The target is a putative pterin-4-alpha-carbinolamine dehydratase from Actinomycetes, or possibly one domain of it. The site is a largely helical surface where leucines and alanines lie among acidic side chains.

Target sequence: MALLLTGVEIDAALSDLGEWTGGPAGLSRVAELGTFPQAIGVVDRVAVVAEELDHHPDIDIRWRRLTFFCTTHSDGGVTALDLELASRIEAILREAFTKPAPRTVQ

The binder is a 116-residue nanobody with this starting sequence: EVQLVESGGGLVQPGRSLTLSCAASGFTSSLVFMGWYRQAPGKQRELVAAIFRDSGGYADSVKGRFTISRDNAKNSIYLQMNSLRPEDTALYYCAALLLRYPTFYWGQGTQVTVSS

In silico complex, binder last:
Amino acid sequence: MALLLTGVEIDAALSDLGEWTGGPAGLSRVAELGTFPQAIGVVDRVAVVAEELDHHPDIDIRWRRLTFFCTTHSDGGVTALDLELASRIEAILREAFTKPAPRTVQ
Amino acid sequence: EVQLVESGGGLVQPGRSLTLSCAASGFTSSLVFMGWYRQAPGKQRELVAAIFRDSGGYADSVKGRFTISRDNAKNSIYLQMNSLRPEDTALYYCAALLLRYPTFYWGQGTQVTVSS
Repeated sequence: MALLLTGVEIDAALSDLGEWTGGPAGLSRVAELGTFPQAIGVVDRVAVVAEELDHHPDIDIRWRRLTFFCTTHSDGGVTALDLELASRIEAILREAFTKPAPRTVQ
Repeated sequence: EVQLVESGGGLVQPGRSLTLSCAASGFTSSLVFMGWYRQAPGKQRELVAAIFRDSGGYADSVKGRFTISRDNAKNSIYLQMNSLRPEDTALYYCAALLLRYPTFYWGQGTQVTVSS
């Protein structure tokens, strides 16, 4: 059984994670990309990271709006894996937000 | 075996500065979270500062006065403590959380005493 983090430790980590919110039940991030292909590109990069960690987020995809939810379901709360996963997802999102969206052919 | 070794504690006058160091060794997994906790006599251990990636998070009582930093090449963290106050007097513990282990690892602590 992995160590479940307390609200105090989670709040300290969230101070480094920008627009992530959450508490002992899980960590959440909503992001809206410029285009649907951009959003899917983010999801593809997140998938690679999740496989490396053997730890996966819940992902909701609504057109170009993504919601990531990180929790360790088997342990019933937030663990070190959730913090690492959230950090890696945030890095991917920050990179996506700092690059101009490619012009789609429409 | 994971070991955390703190150093840099001592007796200092109010308003002065002190730097704590913590070196981590003996781990086989990534260090996800490292931090400084403190415990004054008769009180519960409390989080002082933590570093998750490159930026630090701080307890309200130390914001603006303390700075945590990390040297990944040496697997070390540091706590720069400025404008020290008598209420900062405590035993300061280094703590680390590894990616796949079920608990925090703790050092033995280093005493910081702020007194005239």

Numbering runs sequentially along each chain and follows no antibody scheme. Every structure and binding outcome here is computed, and nothing has been measured.

The site takes in the target's N-terminal stretch through Leu17, a patch around Leu53, and the helix bearing Ala80 to Arg94. At the start, the binder's CDR2 loop lies against target Ala13, Asp16, Leu17, Leu83 and Ser87. CDR3 spans target Leu3, Leu5, Glu9, Leu53, Ala80, Leu81 and Glu84, and the framework meets target Val8 and Glu9. Each mutant is compared with the parent sequence, meaning the best design so far.

## Mutant 1: position 102

It seems from the prediction that the proline 102 to serine mutant binds far less strongly than the parent sequence. In CDR3, Pro102 only grazes target Met1, Ala2 and Leu3, and the mutant cannot be placed reliably on the target. Such light contacts do not explain the loss, though proline may help hold the loop's shape in this particular sequence. Proline stays.

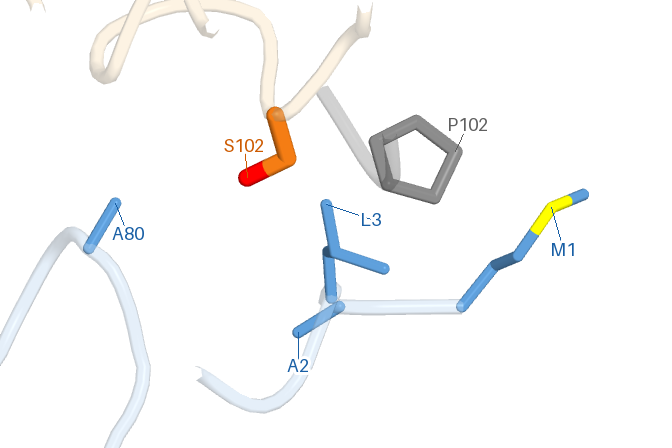
Proline 102 to serine, with the old side chain gray, the new one orange, and target Met1, Ala2, Leu3 and Ala80 blue. Here and below, any dashes link polar atoms that lie close in one sampled model; the text goes by what most predictions agree on, which may be fewer bonds.

## Mutant 2: position 52

Bearing phenylalanine 52 to tyrosine, the binder is predicted to bind far less strongly. Phe52 of CDR2 nestles among target Ala13, Leu17, Leu83 and Ser87, whereas tyrosine yields no dependable model of the complex. This mostly nonpolar pocket probably has little room or hydrogen bonding to offer an added hydroxyl. The mutation is dropped.

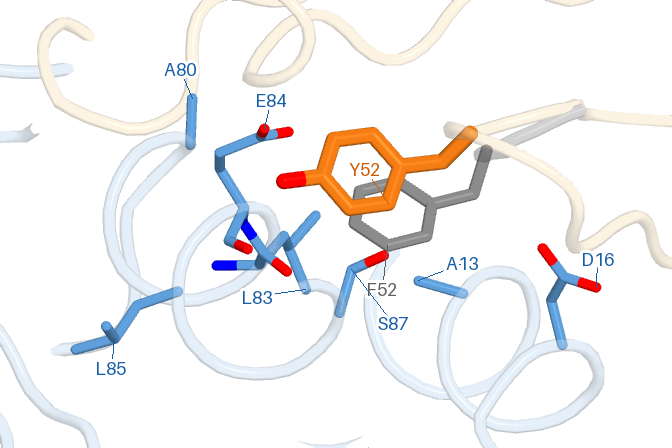
Phenylalanine 52 to tyrosine, laid onto the parent's pose, near target Ala13, Asp16, Leu83 and Ser87.

## Mutant 3: positions 53 and 101

If the binder is edited by arginine 53 to serine and tyrosine 101 to alanine, it is expected to bind more strongly. In CDR2, Ser53 keeps the packing and backbone hydrogen bond with target Asp16 but loses the bond to target Ser87. Binder Phe52 gains its own packing and backbone bond with that aspartate. In CDR3, Tyr101 has no consistent contact, while Ala101 brushes target Leu3. This comparison alone cannot divide the credit, and both mutations enter the parent sequence.

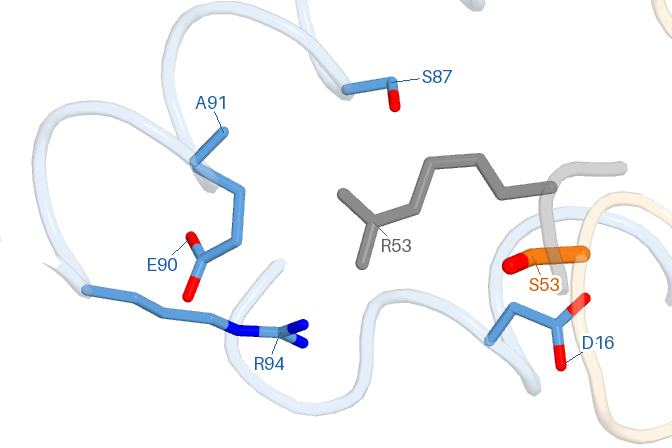
Arginine 53 to serine, with target Asp16, Ser87 and Arg94.

## Mutant 4: position 100

If you change arginine 100 to glycine, predicted binding goes down sharply. Arg100 in CDR3 hydrogen bonds to the backbone of target Leu53, and without it the binding geometry becomes uncertain. Glycine removes the side chain and can loosen the loop, either of which could matter. Arginine is retained.

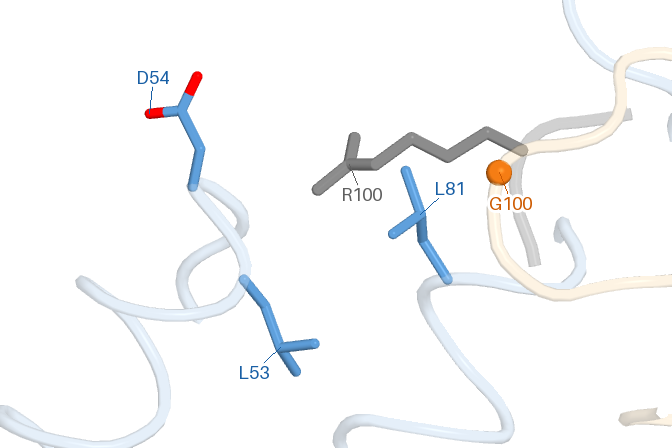
Arginine 100 to glycine, laid onto the parent's pose, beside target Leu53, Asp54 and Leu81.

## Mutant 5: position 56

The glycine 56 to serine mutant seems, as modelled, to bind about as strongly as the parent sequence. Both residues make a backbone hydrogen bond from CDR2 to target Ser15. Binder Ser55 gains bonds to the target backbone at Ala13, Ser15 and Asp16, while binder Phe52 loses its hold on target Asp16 and Leu17. These shifts may cancel, and glycine stays.

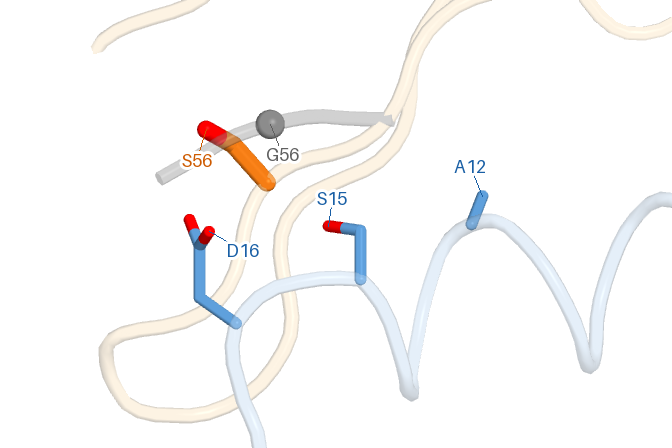
Glycine 56 to serine, with target Ala12, Ser15 and Asp16.

## Mutant 6: positions 57 and 101

Bearing glycine 57 to arginine and alanine 101 to serine, the binder is computed to bind far less strongly. In the parent, the backbone of CDR2 Gly57 bonds to target Ser15, and binder Ala101 skims target Leu3. The mutant has no trustworthy placement. Crowding by arginine is plausible, but the serine's effect cannot be separated. Neither is kept.

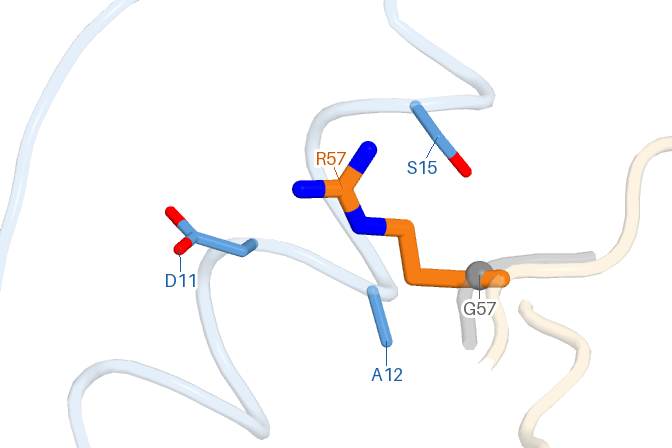
Glycine 57 to arginine, with target Asp11, Ala12 and Ser15.

## Mutant 7: position 53

If serine 53 is changed back to arginine, the binder is predicted to bind more strongly. Arg53 preserves the contacts with target Asp16 and again reaches target Ser87 with a hydrogen bond, a likely source of the gain. This becomes the parent sequence. It differs from the start only by tyrosine 101 to alanine, which identifies that mutation as favorable on its own.

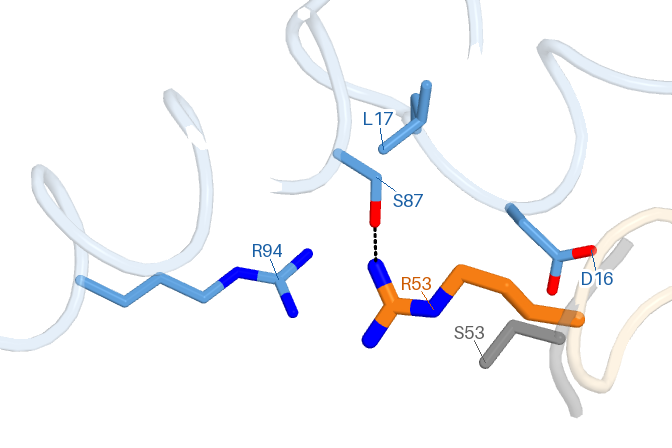
Serine 53 to arginine, with target Asp16, Leu17, Ser87 and Arg94.

## Mutant 8: position 32

If you mutate valine 32 to leucine, computed binding falls steeply. Val32 of CDR1 rests against target Ala80, and leucine extends to target Glu84 as well. However, binder Phe33 loses target Ala13, and binder Leu97 loses target Leu3. Leucine's shape may disturb the neighboring packing. Valine remains.

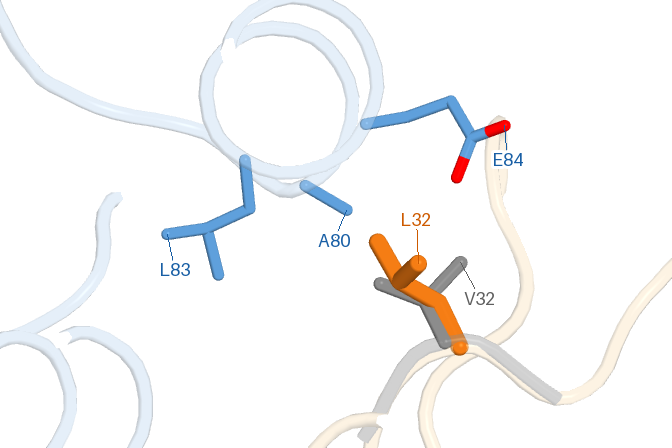
Valine 32 to leucine, with target Ala80, Leu83 and Glu84.

## Mutant 9: position 104

It seems from the model that the phenylalanine 104 to tyrosine mutant binds more strongly than the parent sequence. Phe104 in CDR3 lies against target Leu3 and Glu9. Tyrosine keeps the leucine contact and hydrogen bonds to the glutamate, so this hydroxyl appears to have a suitable partner.

Nearby, binder Tyr37 gives up its bond to that glutamate. Binder Phe33 shifts from target Ala13 to Leu5 and Leu83, and binder Phe52 trades target Ser87 for Ala12. Tyr104 is carried forward.

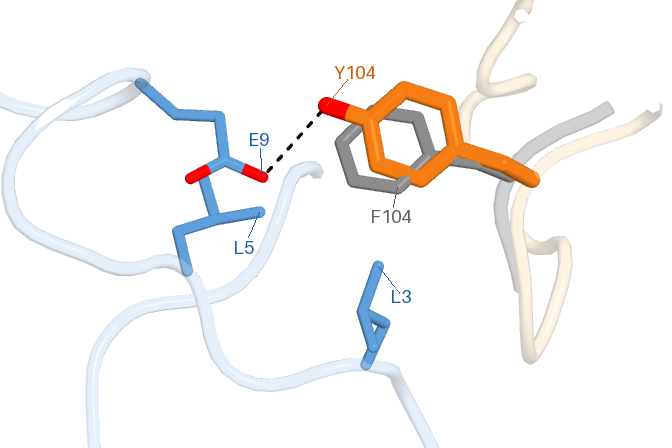
Phenylalanine 104 to tyrosine, with target Leu3, Leu5 and Glu9.

## Mutant 10: positions 33 and 103

With phenylalanine 33 to leucine and threonine 103 to serine, the binder is expected to bind more strongly. In CDR1, Leu33 meets the same target residues as phenylalanine: Leu5, Glu9 and Leu83. CDR3 position 103 only grazes target Leu3 either way. New packing joins binder Val32, Ala50 and Leu97 to target Leu83, Glu9 and Ala80, respectively. The smaller leucine may let the surfaces settle closer, although neither mutation is tested alone. Both join the parent sequence.

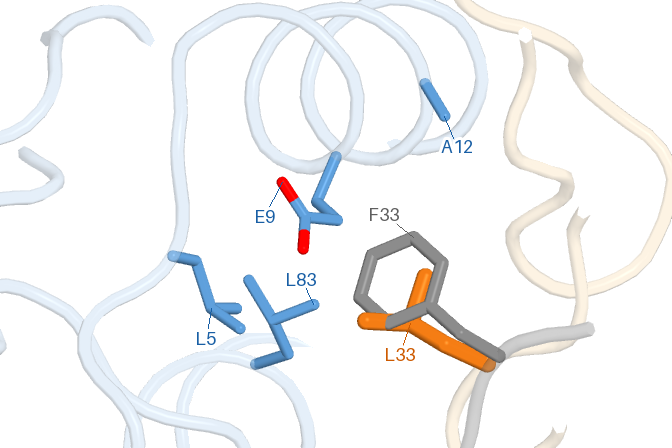
Phenylalanine 33 to leucine, with target Leu5, Glu9, Ala12 and Leu83.

## Mutant 11: positions 32 and 102

If edited by valine 32 to isoleucine and proline 102 to threonine, the binder is predicted to bind about as strongly. Ile32 keeps target Ala80 and Leu83 and adds Glu84. Thr102 rests on target Met1, which proline only brushes, while binder Tyr104 loses its packing against target Glu9. Isoleucine shares valine's beta branch, perhaps making it easier to fit than leucine, though the surrounding sequence also differs. The parent stands.

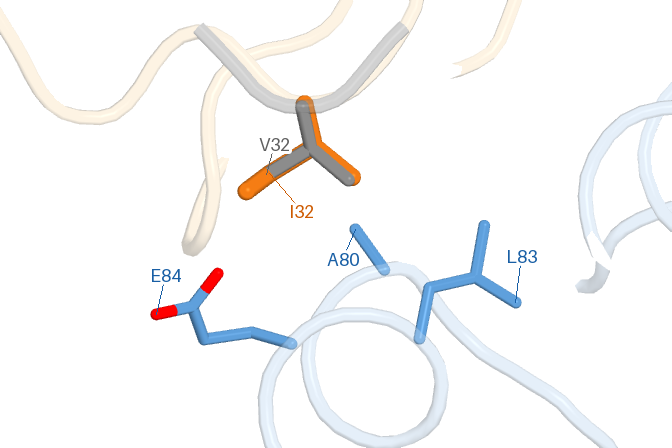
Valine 32 to isoleucine, with target Ala80, Leu83 and Glu84.

## Mutant 12: positions 58 and 59

If you change tyrosine 58 to glycine and alanine 59 to leucine, predicted binding goes down. Both original CDR2 residues lightly touch target Val8, and neither replacement holds a lasting contact. Binder Leu33 loses target Leu5, Glu9 and Leu83, which apparently outweighs new contacts from binder Tyr37, Phe52 and Arg53. The effect may be indirect, through the way the nanobody sits. Both mutations are dropped.

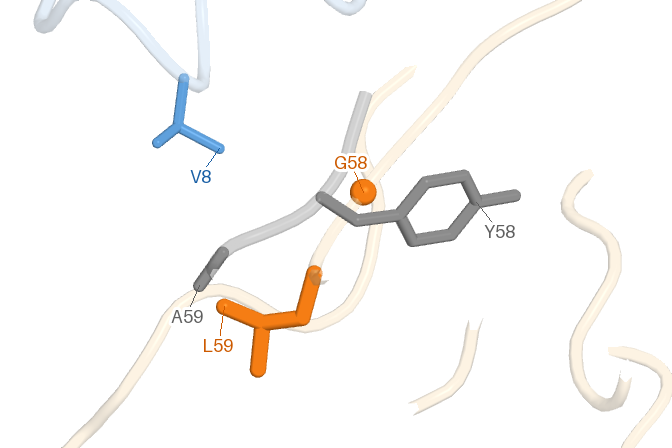
Tyrosine 58 to glycine and alanine 59 to leucine, with target Val8.

## Mutant 13: positions 31 and 54

The mutant with leucine 31 to isoleucine and aspartate 54 to asparagine seems to bind about as strongly as the parent sequence in the prediction. CDR1 position 31 makes no sustained contact in either form, and CDR2 position 54 stays at the fringe of target Asp16. Binder Tyr104 loses packing against target Glu9 at no evident cost. Neither mutation is adopted.

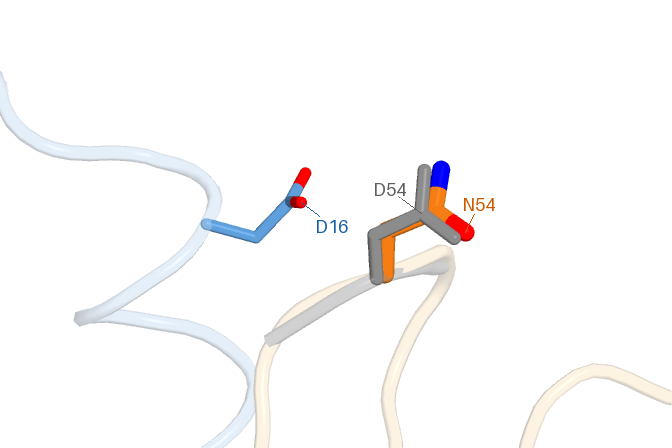
Aspartate 54 to asparagine, with target Asp16.

## Mutant 14: position 56

Bearing glycine 56 to phenylalanine, the binder is modelled as binding far less strongly. Gly56 skims target Asp11, Ala12 and Ser15. Phe56 makes a backbone bond to that serine, and binder Tyr37 and Phe52 gain contacts. Yet binder Val32 loses target Leu83, and binder Leu33 loses target Leu5 and Glu9. Accommodating the ring probably shifts CDR1 out of place. Glycine is kept.

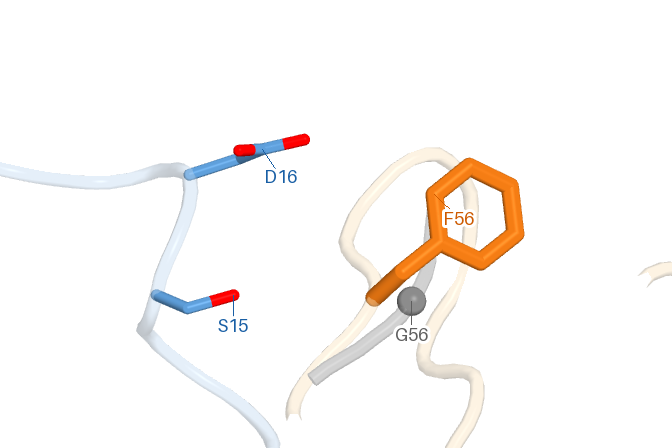
Glycine 56 to phenylalanine, with the parent laid onto the mutant's pose, near target Ser15 and Asp16.

## Mutant 15: position 51

If isoleucine 51 is changed to leucine, the binder is expected to bind about as strongly. Ile51 in CDR2 has only a glancing contact with target Ala12, and leucine has none that persists. Binder Tyr104 again loses packing against target Glu9. This conservative swap appears to matter little, and the parent is unchanged.

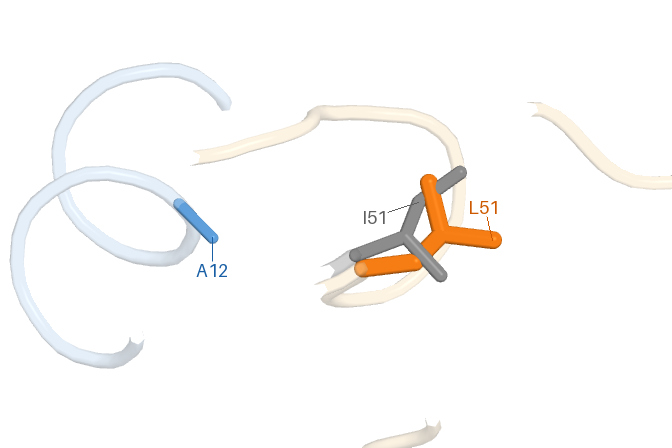
Isoleucine 51 to leucine, with target Ala12.

## Mutant 16: position 99

If you mutate leucine 99 to lysine, computed binding stays roughly put. Leu99 in CDR3 leans on target Leu81 and Glu84. Lysine loses the glutamate contact but still lies against Leu81, presumably through its hydrocarbon stem, and adds a bond between their backbones. Binder Arg100 also gains packing with target Leu81, and binder Ala101 gains a backbone bond with target Leu3. These additions bring no clear advantage, so leucine stays.

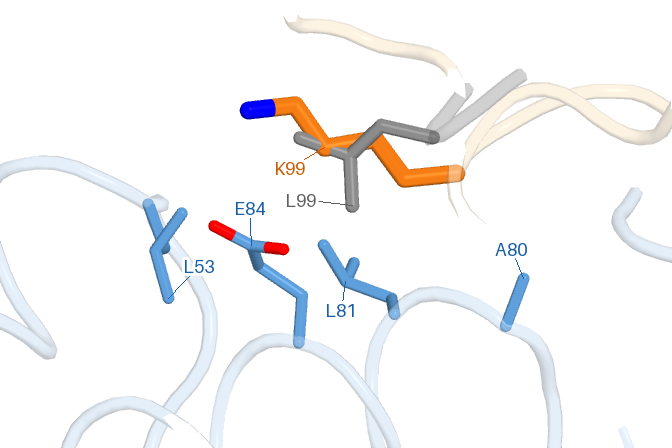
Leucine 99 to lysine, with target Leu53, Ala80, Leu81 and Glu84.

## Mutant 17: positions 102 and 104

It seems that proline 102 to serine together with tyrosine 104 to lysine leaves predicted binding about level with the parent sequence. Lys104 still lies against target Leu3 and replaces tyrosine's packing and hydrogen bond at target Glu9 with a salt bridge. Binder Ser102, like proline, grazes target Met1 and Leu3. The serine that is so costly in mutant 1 is tolerated here, so its effect appears to depend on the surrounding sequence. Neither mutation is carried forward.

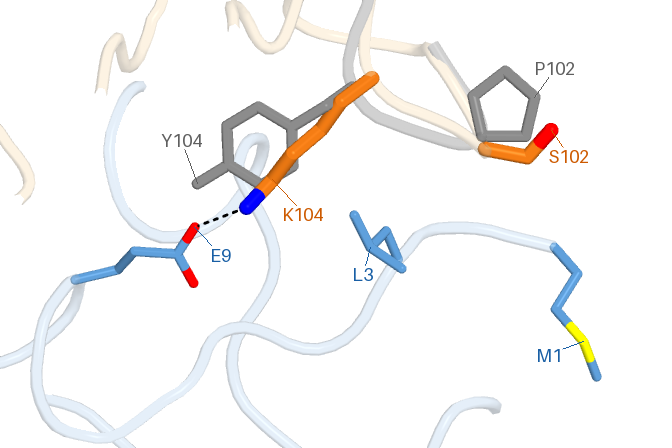
Tyrosine 104 to lysine and proline 102 to serine, with target Met1, Leu3 and Glu9.

## Mutant 18: position 56

Bearing glycine 56 to tyrosine, the binder is predicted to bind far less strongly. Glycine's light contacts with target Asp11, Ala12 and Ser15 give way to a backbone bond with the serine. Other gains include a salt bridge from binder Arg53 to target Glu84. As with phenylalanine, though, binder Val32 loses target Leu83 and binder Leu33 loses target Leu5 and Glu9, again suggesting too much bulk. Glycine remains.

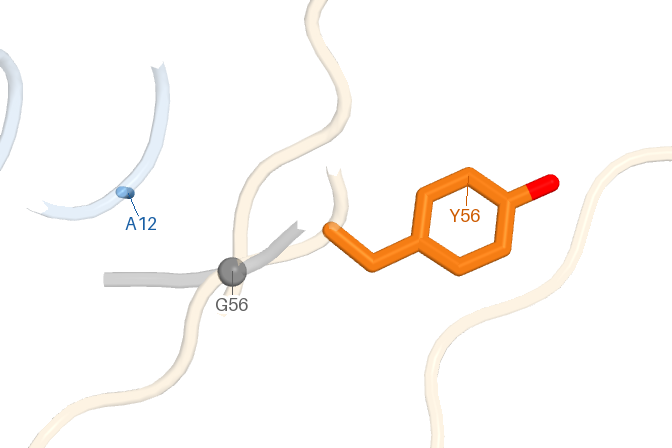
Glycine 56 to tyrosine, with target Ala12.

## Mutant 19: position 53

If edited by arginine 53 to lysine, the binder is expected to bind about as strongly. In this parent, Arg53 packs and forms a salt bridge with target Asp16, bonds to target Ser87, and sits near the like charge of target Arg94. Lysine keeps the packing and the serine bond but loses both charge interactions, which may offset each other. Binder Ser55 also loses a bond to target Asp16. Arginine is retained.

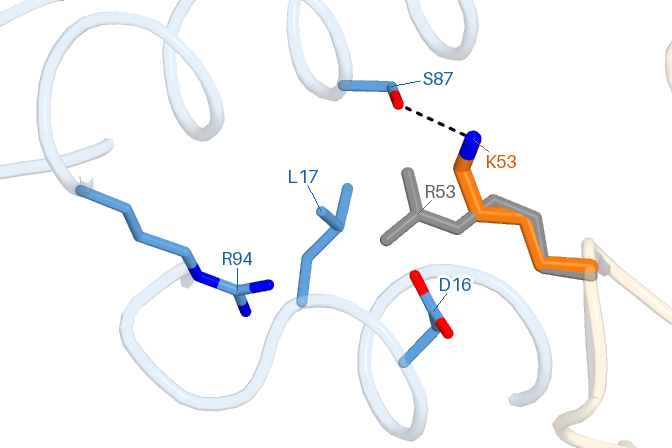
Arginine 53 to lysine, with target Asp16, Leu17, Ser87 and Arg94.

## Best design and site preferences

The best design is mutant 10: EVQLVESGGGLVQPGRSLTLSCAASGFTSSLVLMGWYRQAPGKQRELVAAIFRDSGGYADSVKGRFTISRDNAKNSIYLQMNSLRPEDTALYYCAALLLRAPSYYWGQGTQVTVSS

It carries phenylalanine 33 to leucine, tyrosine 101 to alanine, threonine 103 to serine and phenylalanine 104 to tyrosine. Its predicted binding is far stronger than that of the start, and its interface is modelled with confidence.

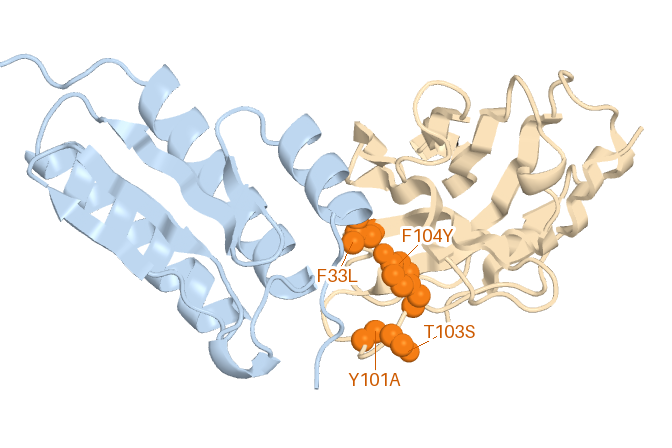
The final complex, with the target pale blue, the binder pale orange, and side chains that differ from the start as orange spheres.

The predictions favor a closely fitted nonpolar center, with binder Val32, Leu33, Phe52 and Leu97 covering the target's leucines and alanines. Binder Leu47 and Ala50 flank it at target Val8 and Glu9, and leucine or lysine at binder position 99 covers target Leu81.

Around that center, they favor side chains that reach polar partners. Binder position 104 suits tyrosine, or perhaps lysine, for target Glu9. Position 53 suits arginine or lysine for target Asp16 and Ser87, with binder Ser55 also engaging the aspartate. Binder Arg100 holds the backbone of target Leu53, and alanine is preferred over tyrosine at binder position 101.

In the binder, the predictions argue against tyrosine at 52, leucine at 32, glycine at 100 and aromatic rings at 56, where glycine or serine fits. Changes at 57 to 59, tested only in pairs of mutations, call for caution, as does replacing Pro102. New contacts elsewhere do not improve predicted binding in any mutant where Leu33 loses its packing.